# Substitutions in a minibinder against a DUF2487 family protein

The target was a DUF2487 family protein from Jeotgalicoccus.

Target sequence: MLYNNRDLRVLKEEIEFVDTAIVPVMNIDFDGNMLHHANNLELIQHVTVQLEKQLKGRLLITPALTIVGGNTDSLITYKDQLFEYGFKKVISLSFDAAESEGVNNIKINSIPISDMDNNMKISIINDEVKSVIKQIINVWNQ

Starting binder: NARVRRFAESFHALAPLFLDLRDDSIRNGGADAESIKKFFRGDFRKRAKAVREESDGPEARALVAEILAALDLIDAW

The predicted pose of the binder on its target:
Amino acid sequence: MLYNNRDLRVLKEEIEFVDTAIVPVMNIDFDGNMLHHANNLELIQHVTVQLEKQLKGRLLITPALTIVGGNTDSLITYKDQLFEYGFKKVISLSFDAAESEGVNNIKINSIPISDMDNNMKISIINDEVKSVIKQIINVWNQ
Amino acid sequence: NARVRRFAESFHALAPLFLDLRDDSIRNGGADAESIKKFFRGDFRKRAKAVREESDGPEARALVAEILAALDLIDAW
């Protein structure tokens, strides 16, 4: 499921099956690294769309959580509300560490994709998606 | 029903991916292959059985039965 009206209308009925929330996390600062952060935002958006497509019927992709200056308080609120709603697993998906008690963190490799042609970009995204799915399976095996 | 259809879509998307992951896992001494088998044998099979109990109509039941039969083949490898 994606975070839209169509999918969310049925989420409460489907929560026993849509039991895993993926929280995309972006650590940013408005400094000399903005092009790097924009590249990572593009990459994680592509990865999360593919994760939902391939694991359809089990995942909710939440809105991305933006962390400025290393403040992780919002991640605590996200996990608390998601567990209270009925999700059994909460996974943070990030380029940097995004740790919180009871949250499984999966890291994505920061690969410079902005200037790649589409075929190369698709190949890189697919490789990252395979790696993330393998780690999600390990979370589900716990 | 829609739940059975979504579950079947997830299975069909995962099966080719797991064949690729199995081939990659040879380099890791088969650890990824065992994790994949554990997933299909445990969690995914439990979910397939739960979906079967809630399936409505002969088409939905037949689709879940095909998935469970495919899971038995995966368990054997």

Nothing here was measured experimentally; all structures and binding effects were computational predictions.

## Helix 1 beside the target's Leu55–Arg58 loop

The first design changed binder serine 10 to asparagine, alanine 13 to leucine and leucine 17 to alanine. Ser10 had grazed target Gln54, Leu55 and Lys56, Ala13 had rested on Gln54, and Leu17 on Lys130 and Ile133. Per the model, binding fell far below that of the parent, the best design so far. No reliable pose emerged, so contacts could not explain the loss.

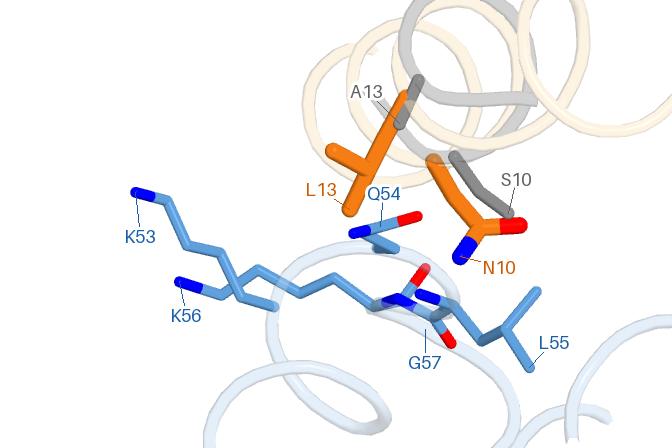
Serine 10 to asparagine and alanine 13 to leucine, overlaid on the parent's pose near target Lys53–Gly57, with old side chains gray, new ones orange and target residues blue. Only one of the repeated predictions is pictured each time, with dashes for its possible hydrogen bonds; the description keeps to bonds found in a majority of the models.

Next, binder serine 10, at the loop's edge, went to glutamine alone. Bearing this substitution, the binder was predicted to bind more strongly, and it became the parent. Gln10 hydrogen-bonded to the backbones of target Phe17 and Gly57 and lay against Arg58. Its reach probably helped in this background, although neighboring contacts also rearranged.

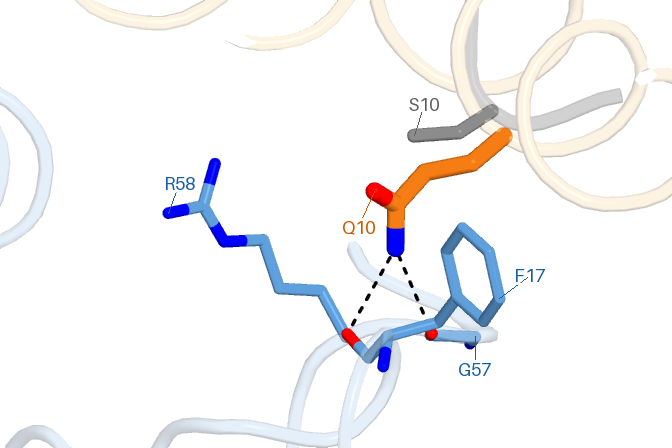
Serine 10 to glutamine, with target Phe17, Gly57 and Arg58.

Binder arginine 6 to valine, phenylalanine 7 to leucine and phenylalanine 18 to leucine came together. Arg6 had salt-bridged target Glu14 and touched Phe17, which Phe7 only brushed; Phe18 had met target Leu55, Ile137 and Trp140. The computed verdict was favorable, and all three were carried forward. Leu7 now sat against target Phe17, Val6 hardly reached Glu14, and Leu18 had no lasting target contact. Smaller side chains may have let the helix seat better, but this design could not apportion credit.

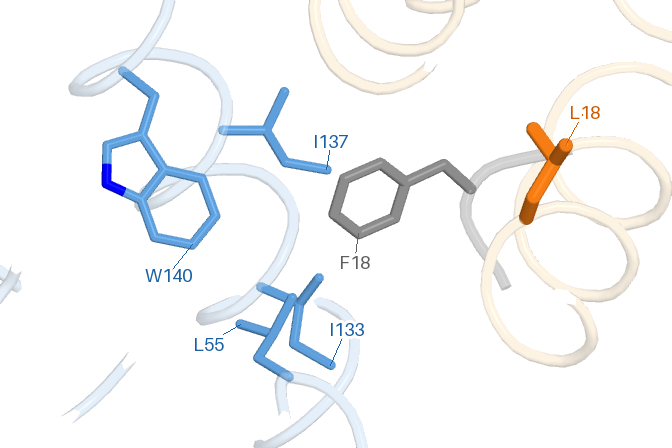
Phenylalanine 18 to leucine, with target Leu55, Ile133, Ile137 and Trp140.

Binder valine 6, just skimming target Glu14, was then returned to arginine. The predicted direction for binding was sharply downward, so valine stayed. Arg6 regained its salt bridge with target Glu14 and its contact with Phe17. Perhaps confining and desolvating a long, charged side chain cost more than the pairing repaid.

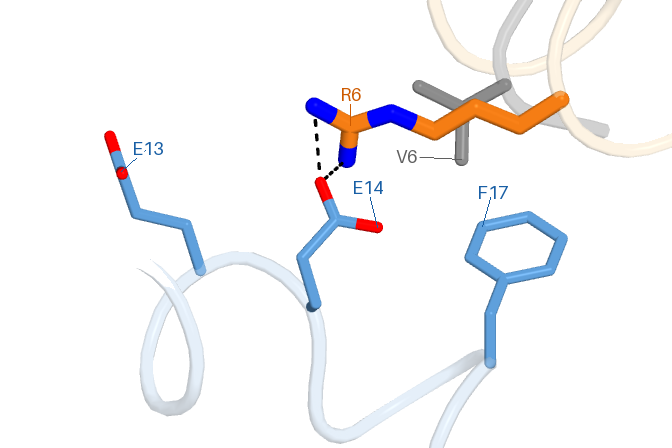
Valine 6 to arginine, with target Glu13, Glu14 and Phe17.

## Target Phe17 and the neighboring loop

On helix 2, binder arginine 47, which lay against target Phe17 near the like charge of Arg58, became tyrosine. This variant performed worse than the parent in the prediction and was dropped. Tyr47 kept the Phe17 contact and removed the apparent repulsion, so the contacts left the loss unexplained.

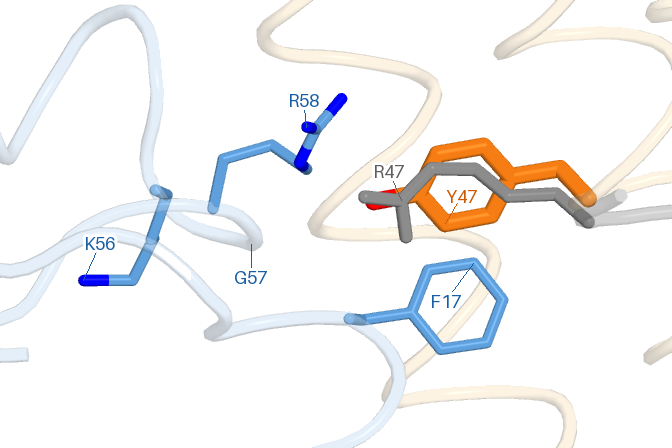
Arginine 47 to tyrosine, with target Phe17 and Lys56–Arg58.

Binder alanine 13, lightly touching target Lys53, Gln54 and Lys56, was changed to leucine alone. With this change, binding was expected to be far poorer, and alanine was kept. Leu13 pressed on target Gln54, binder Gln10 lost its packing against Gly57, and distant contacts shifted. The branched side chain may have nudged the whole binder into a less favorable position.

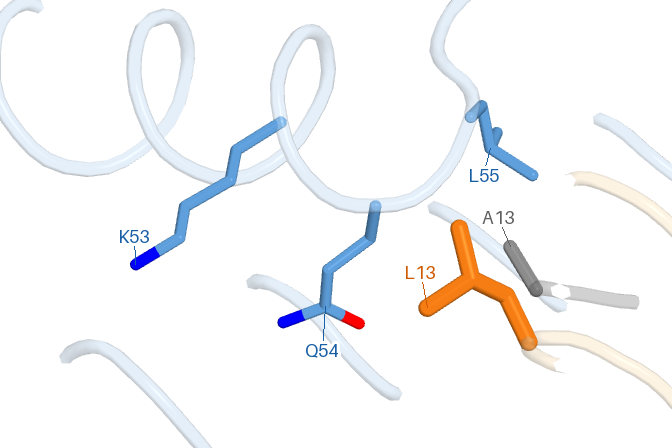
Alanine 13 to leucine, with target Lys53, Gln54 and Leu55.

Binder leucine 14, resting on target Leu55, became tyrosine. Modelled binding moved downward, and the parent stood. Tyr14 kept that contact and hydrogen-bonded to the backbones of target Leu55 and Lys56, while binder Gln10 again lost its packing against Gly57. A buried hydroxyl gives up bonds to water, so the new bonds may have gained too little to offset an altered fit.

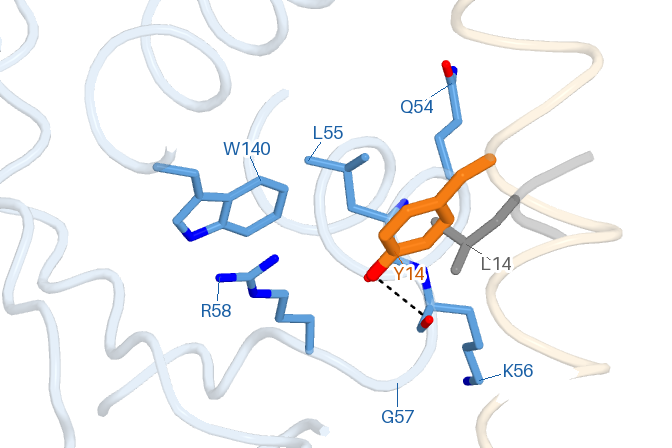
Leucine 14 to tyrosine, with target Gln54–Arg58 and Trp140.

Another design paired binder glutamine 10 to serine with leucine 68 to glutamate. Gln10 by then hydrogen-bonded to target Glu14 and touched Gly57; Leu68, on helix 3, had no persistent target contact. Carrying both, the binder was predicted to bind more strongly and became the parent. Ser10 bonded to the backbone of target Lys56, and Glu68 stayed off the interface. Serine may have suited the remodelled helix 1, or glutamate may have acted through overall charge; neither was tested alone on this parent.

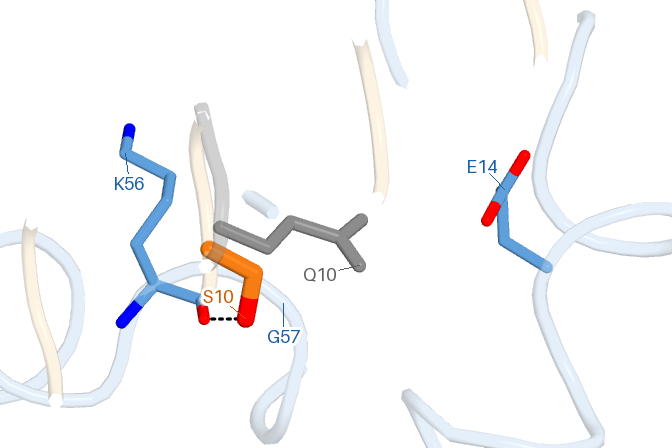
Glutamine 10 to serine, with target Glu14, Lys56 and Gly57.

## The charged rim near the start of helix 1

Binder arginine 3, salt-bridged to target Glu14 and Glu16, became glutamine. The computed call was neutral, and the parent was retained. Gln3 only grazed target Glu13, suggesting that the salt bridges had contributed little, as is common for solvent-exposed pairs.

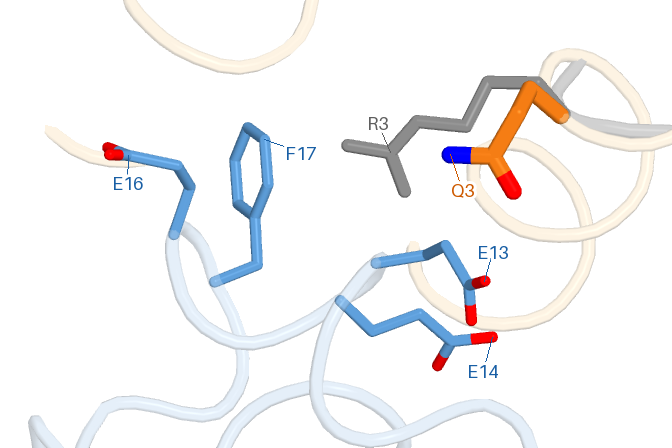
Arginine 3 to glutamine, with target Glu13, Glu14, Glu16 and Phe17.

Binder arginine 3 to glutamate was combined with glutamate 9 to tyrosine and alanine 13 to tyrosine. Arg3 had held those same salt bridges, Glu9 had brushed target Lys56, and Ala13 had skimmed Lys53, Gln54 and Lys56. In sum, predicted binding showed no clear shift, and none was adopted. Glu3 lost steady contact, both tyrosines lay on target Lys56, and Tyr13 also reached Lys53. Bulk alone therefore seemed not to explain the Leu13 result; a flat ring might lie more easily along lysine side chains.

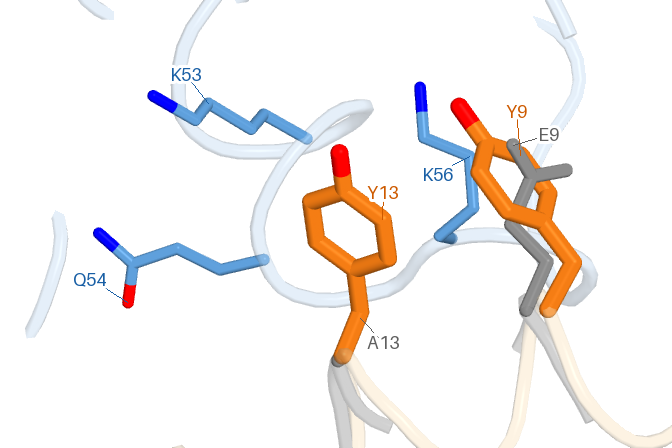
Alanine 13 to tyrosine and glutamate 9 to tyrosine, with target Lys53, Gln54 and Lys56.

## The target's C-terminal helix

Binder phenylalanine 39, nestled against target Arg58, Ile137 and Trp140, became glutamine. The variant was predicted to perform on par with the parent and was not kept. Gln39 hydrogen-bonded to target Asn141 and the Trp140 backbone, while binder Asp32 lost its salt bridge to Lys134 and Ser35 its bond to Asn138. Gains and losses plausibly cancelled.

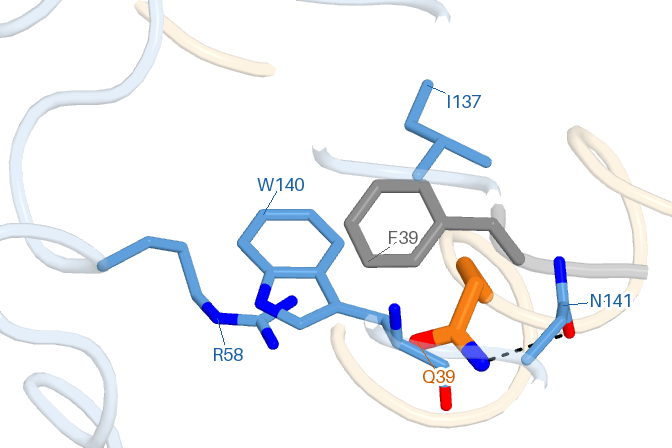
Phenylalanine 39 to glutamine, with target Arg58, Ile137, Trp140 and Asn141.

Binder leucine 14 to tyrosine was next joined by leucine 17 to valine and isoleucine 36 to methionine. Leu14 had touched target Leu55, Leu17 had spanned Gln54, Leu55 and Ile133, and Ile36 had no stable target contact. With these changes, binding was expected to be much poorer, so the parent remained. Tyr14 bonded to the target's Leu55 backbone and Met36 reached Lys134 and Ile137, but Val17 kept only Gln54. Tyr14 had already been unfavorable alone, and shortening residue 17 may have added to the loss.

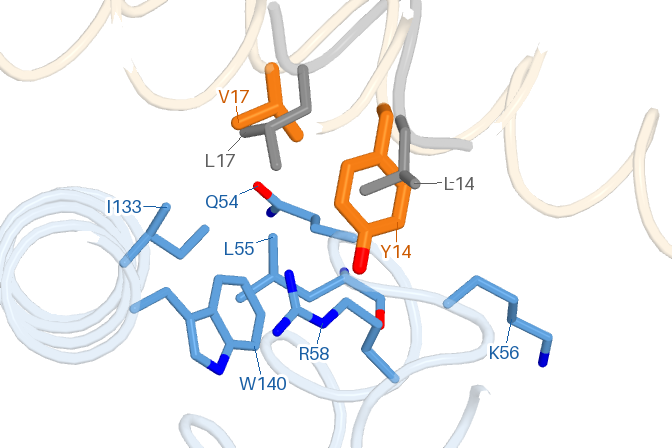
Leucine 14 to tyrosine and leucine 17 to valine, with target Gln54–Lys56, Arg58, Ile133 and Trp140.

Binder aspartate 24, salt-bridged to target Lys130 and Lys134, became glycine. According to the model, binding dropped steeply, and aspartate stayed. Gly24 made no lasting contact, and binder Leu17 came away from target Leu55 and Ile133, as did Leu7 from Phe17. Both the lost charge pairing and glycine's tendency to loosen helices could have contributed.

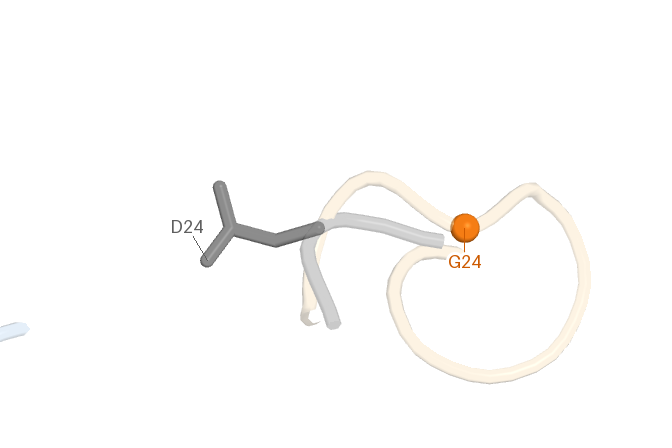
Aspartate 24 to glycine, with no target residue near enough to be drawn.

Binder leucine 17 to serine, serine 35 to leucine and phenylalanine 40 to alanine followed. Leu17 had linked target Gln54 and Leu55 to Ile133, Ser35 had hydrogen-bonded to Asn138 and Asn141, and Phe40 had grazed Ile137. So modified, the binder was predicted to bind far less strongly and was discarded. Ser17 held only target Gln54, Leu35 touched Asn138 and kept the backbone bond to Asn141, and Ala40 lost contact. Salt bridges from binder Asp20 to target Lys130 and Asp24 to Lys134 also vanished. Lost hydrophobic bulk was a plausible cause, though no substitution was isolated.

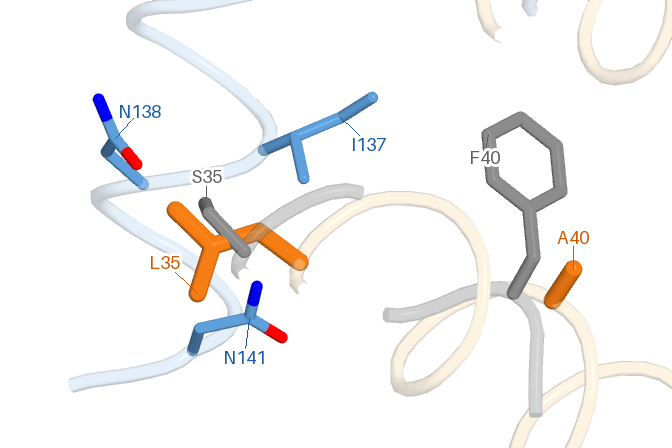
Serine 35 to leucine and phenylalanine 40 to alanine, with target Ile137, Asn138 and Asn141.

Binder asparagine 28, in slight contact with target Lys134, became leucine. Its computed effect was neutral, leaving the parent in place. Leu28 made the same glancing contact, probably too peripheral for its chemistry to matter.

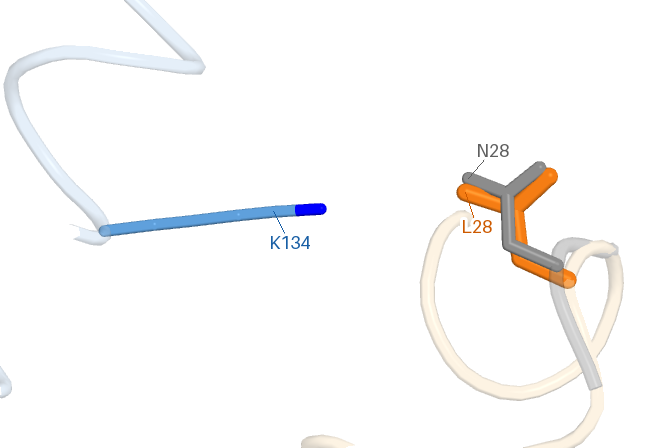
Asparagine 28 to leucine, with target Lys134.

Binder serine 35, the partner of target Asn138 and Asn141, went to aspartate alone. Predicted binding moved in neither direction, and serine was retained. Asp35 kept only the backbone bond to Asn141, suggesting that serine's side-chain bonds were dispensable.

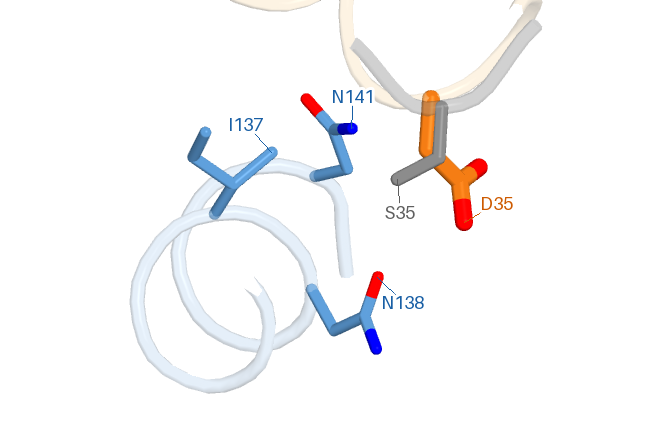
Serine 35 to aspartate, with target Ile137, Asn138 and Asn141.

Binder leucine 21 to tryptophan was paired with arginine 47 to leucine. Leu21 had leaned on target Lys134, and Arg47 on Phe17 beside Arg58. In the model this variant performed far worse than the parent and was set aside. Trp21 met target Ile133 and Ile137 and Leu47 kept Phe17, but binder Asp24 lost its salt bridge to Lys134 and Phe39 its contact with Arg58. The large indole may have acted as a wedge, although replacing Arg47 had also been unfavorable before.

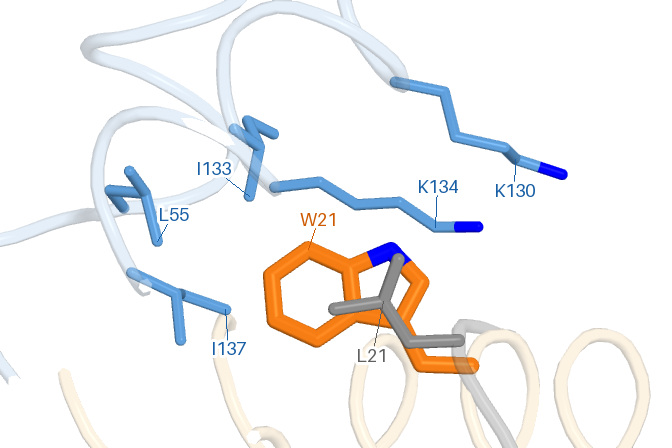
Leucine 21 to tryptophan, with target Leu55, Lys130, Ile133, Lys134 and Ile137.

## The interface as a whole

The best design carried arginine 6 to valine, phenylalanine 7 to leucine, phenylalanine 18 to leucine and leucine 68 to glutamate, with position 10 back at serine. It was predicted to bind far better than the start, through a confidently modelled interface.

Final binder: NARVRVLAESFHALAPLLLDLRDDSIRNGGADAESIKKFFRGDFRKRAKAVREESDGPEARALVAEIEAALDLIDAW

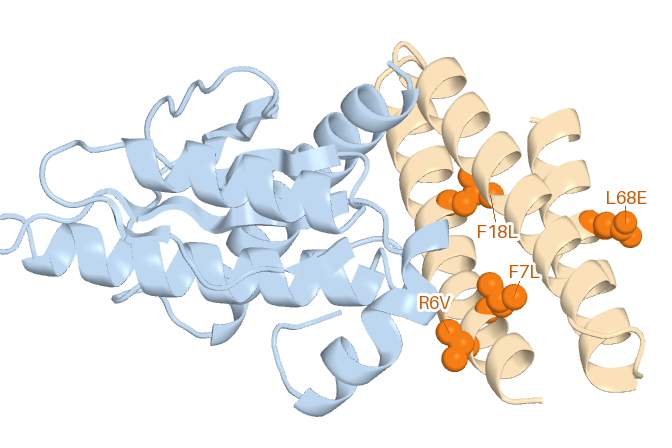
The final complex, with the target pale blue, the binder pale orange and side chains that differ from the start as orange spheres.

The predictions favored a stripe of medium-sized hydrophobic side chains on binder helix 1: Leu7 on target Phe17, Leu14 on Leu55, Leu17 between Leu55 and Ile133, and Leu21 on Lys134. They also favored acidic Asp24 facing target Lys130 and Lys134, compact valine at binder position 6, and a polar residue at 10 able to bond to the loop's backbone. On helix 2, arginine was preferred at 47, against target Phe17, whereas binder positions 3, 28, 35 and 39 each tolerated a single substitution.

The modelled outcomes argued against arginine at binder position 6, leucine at 13, tyrosine at 14 or 47 and glycine at 24. Less certainly, since they came only in combinations, shorter residues at 17 and tryptophan at 21 were also disfavored. Several poorer designs gained a hydrogen bond or salt bridge, so preserving the overall fit appeared to matter more for predicted binding than adding polar contacts.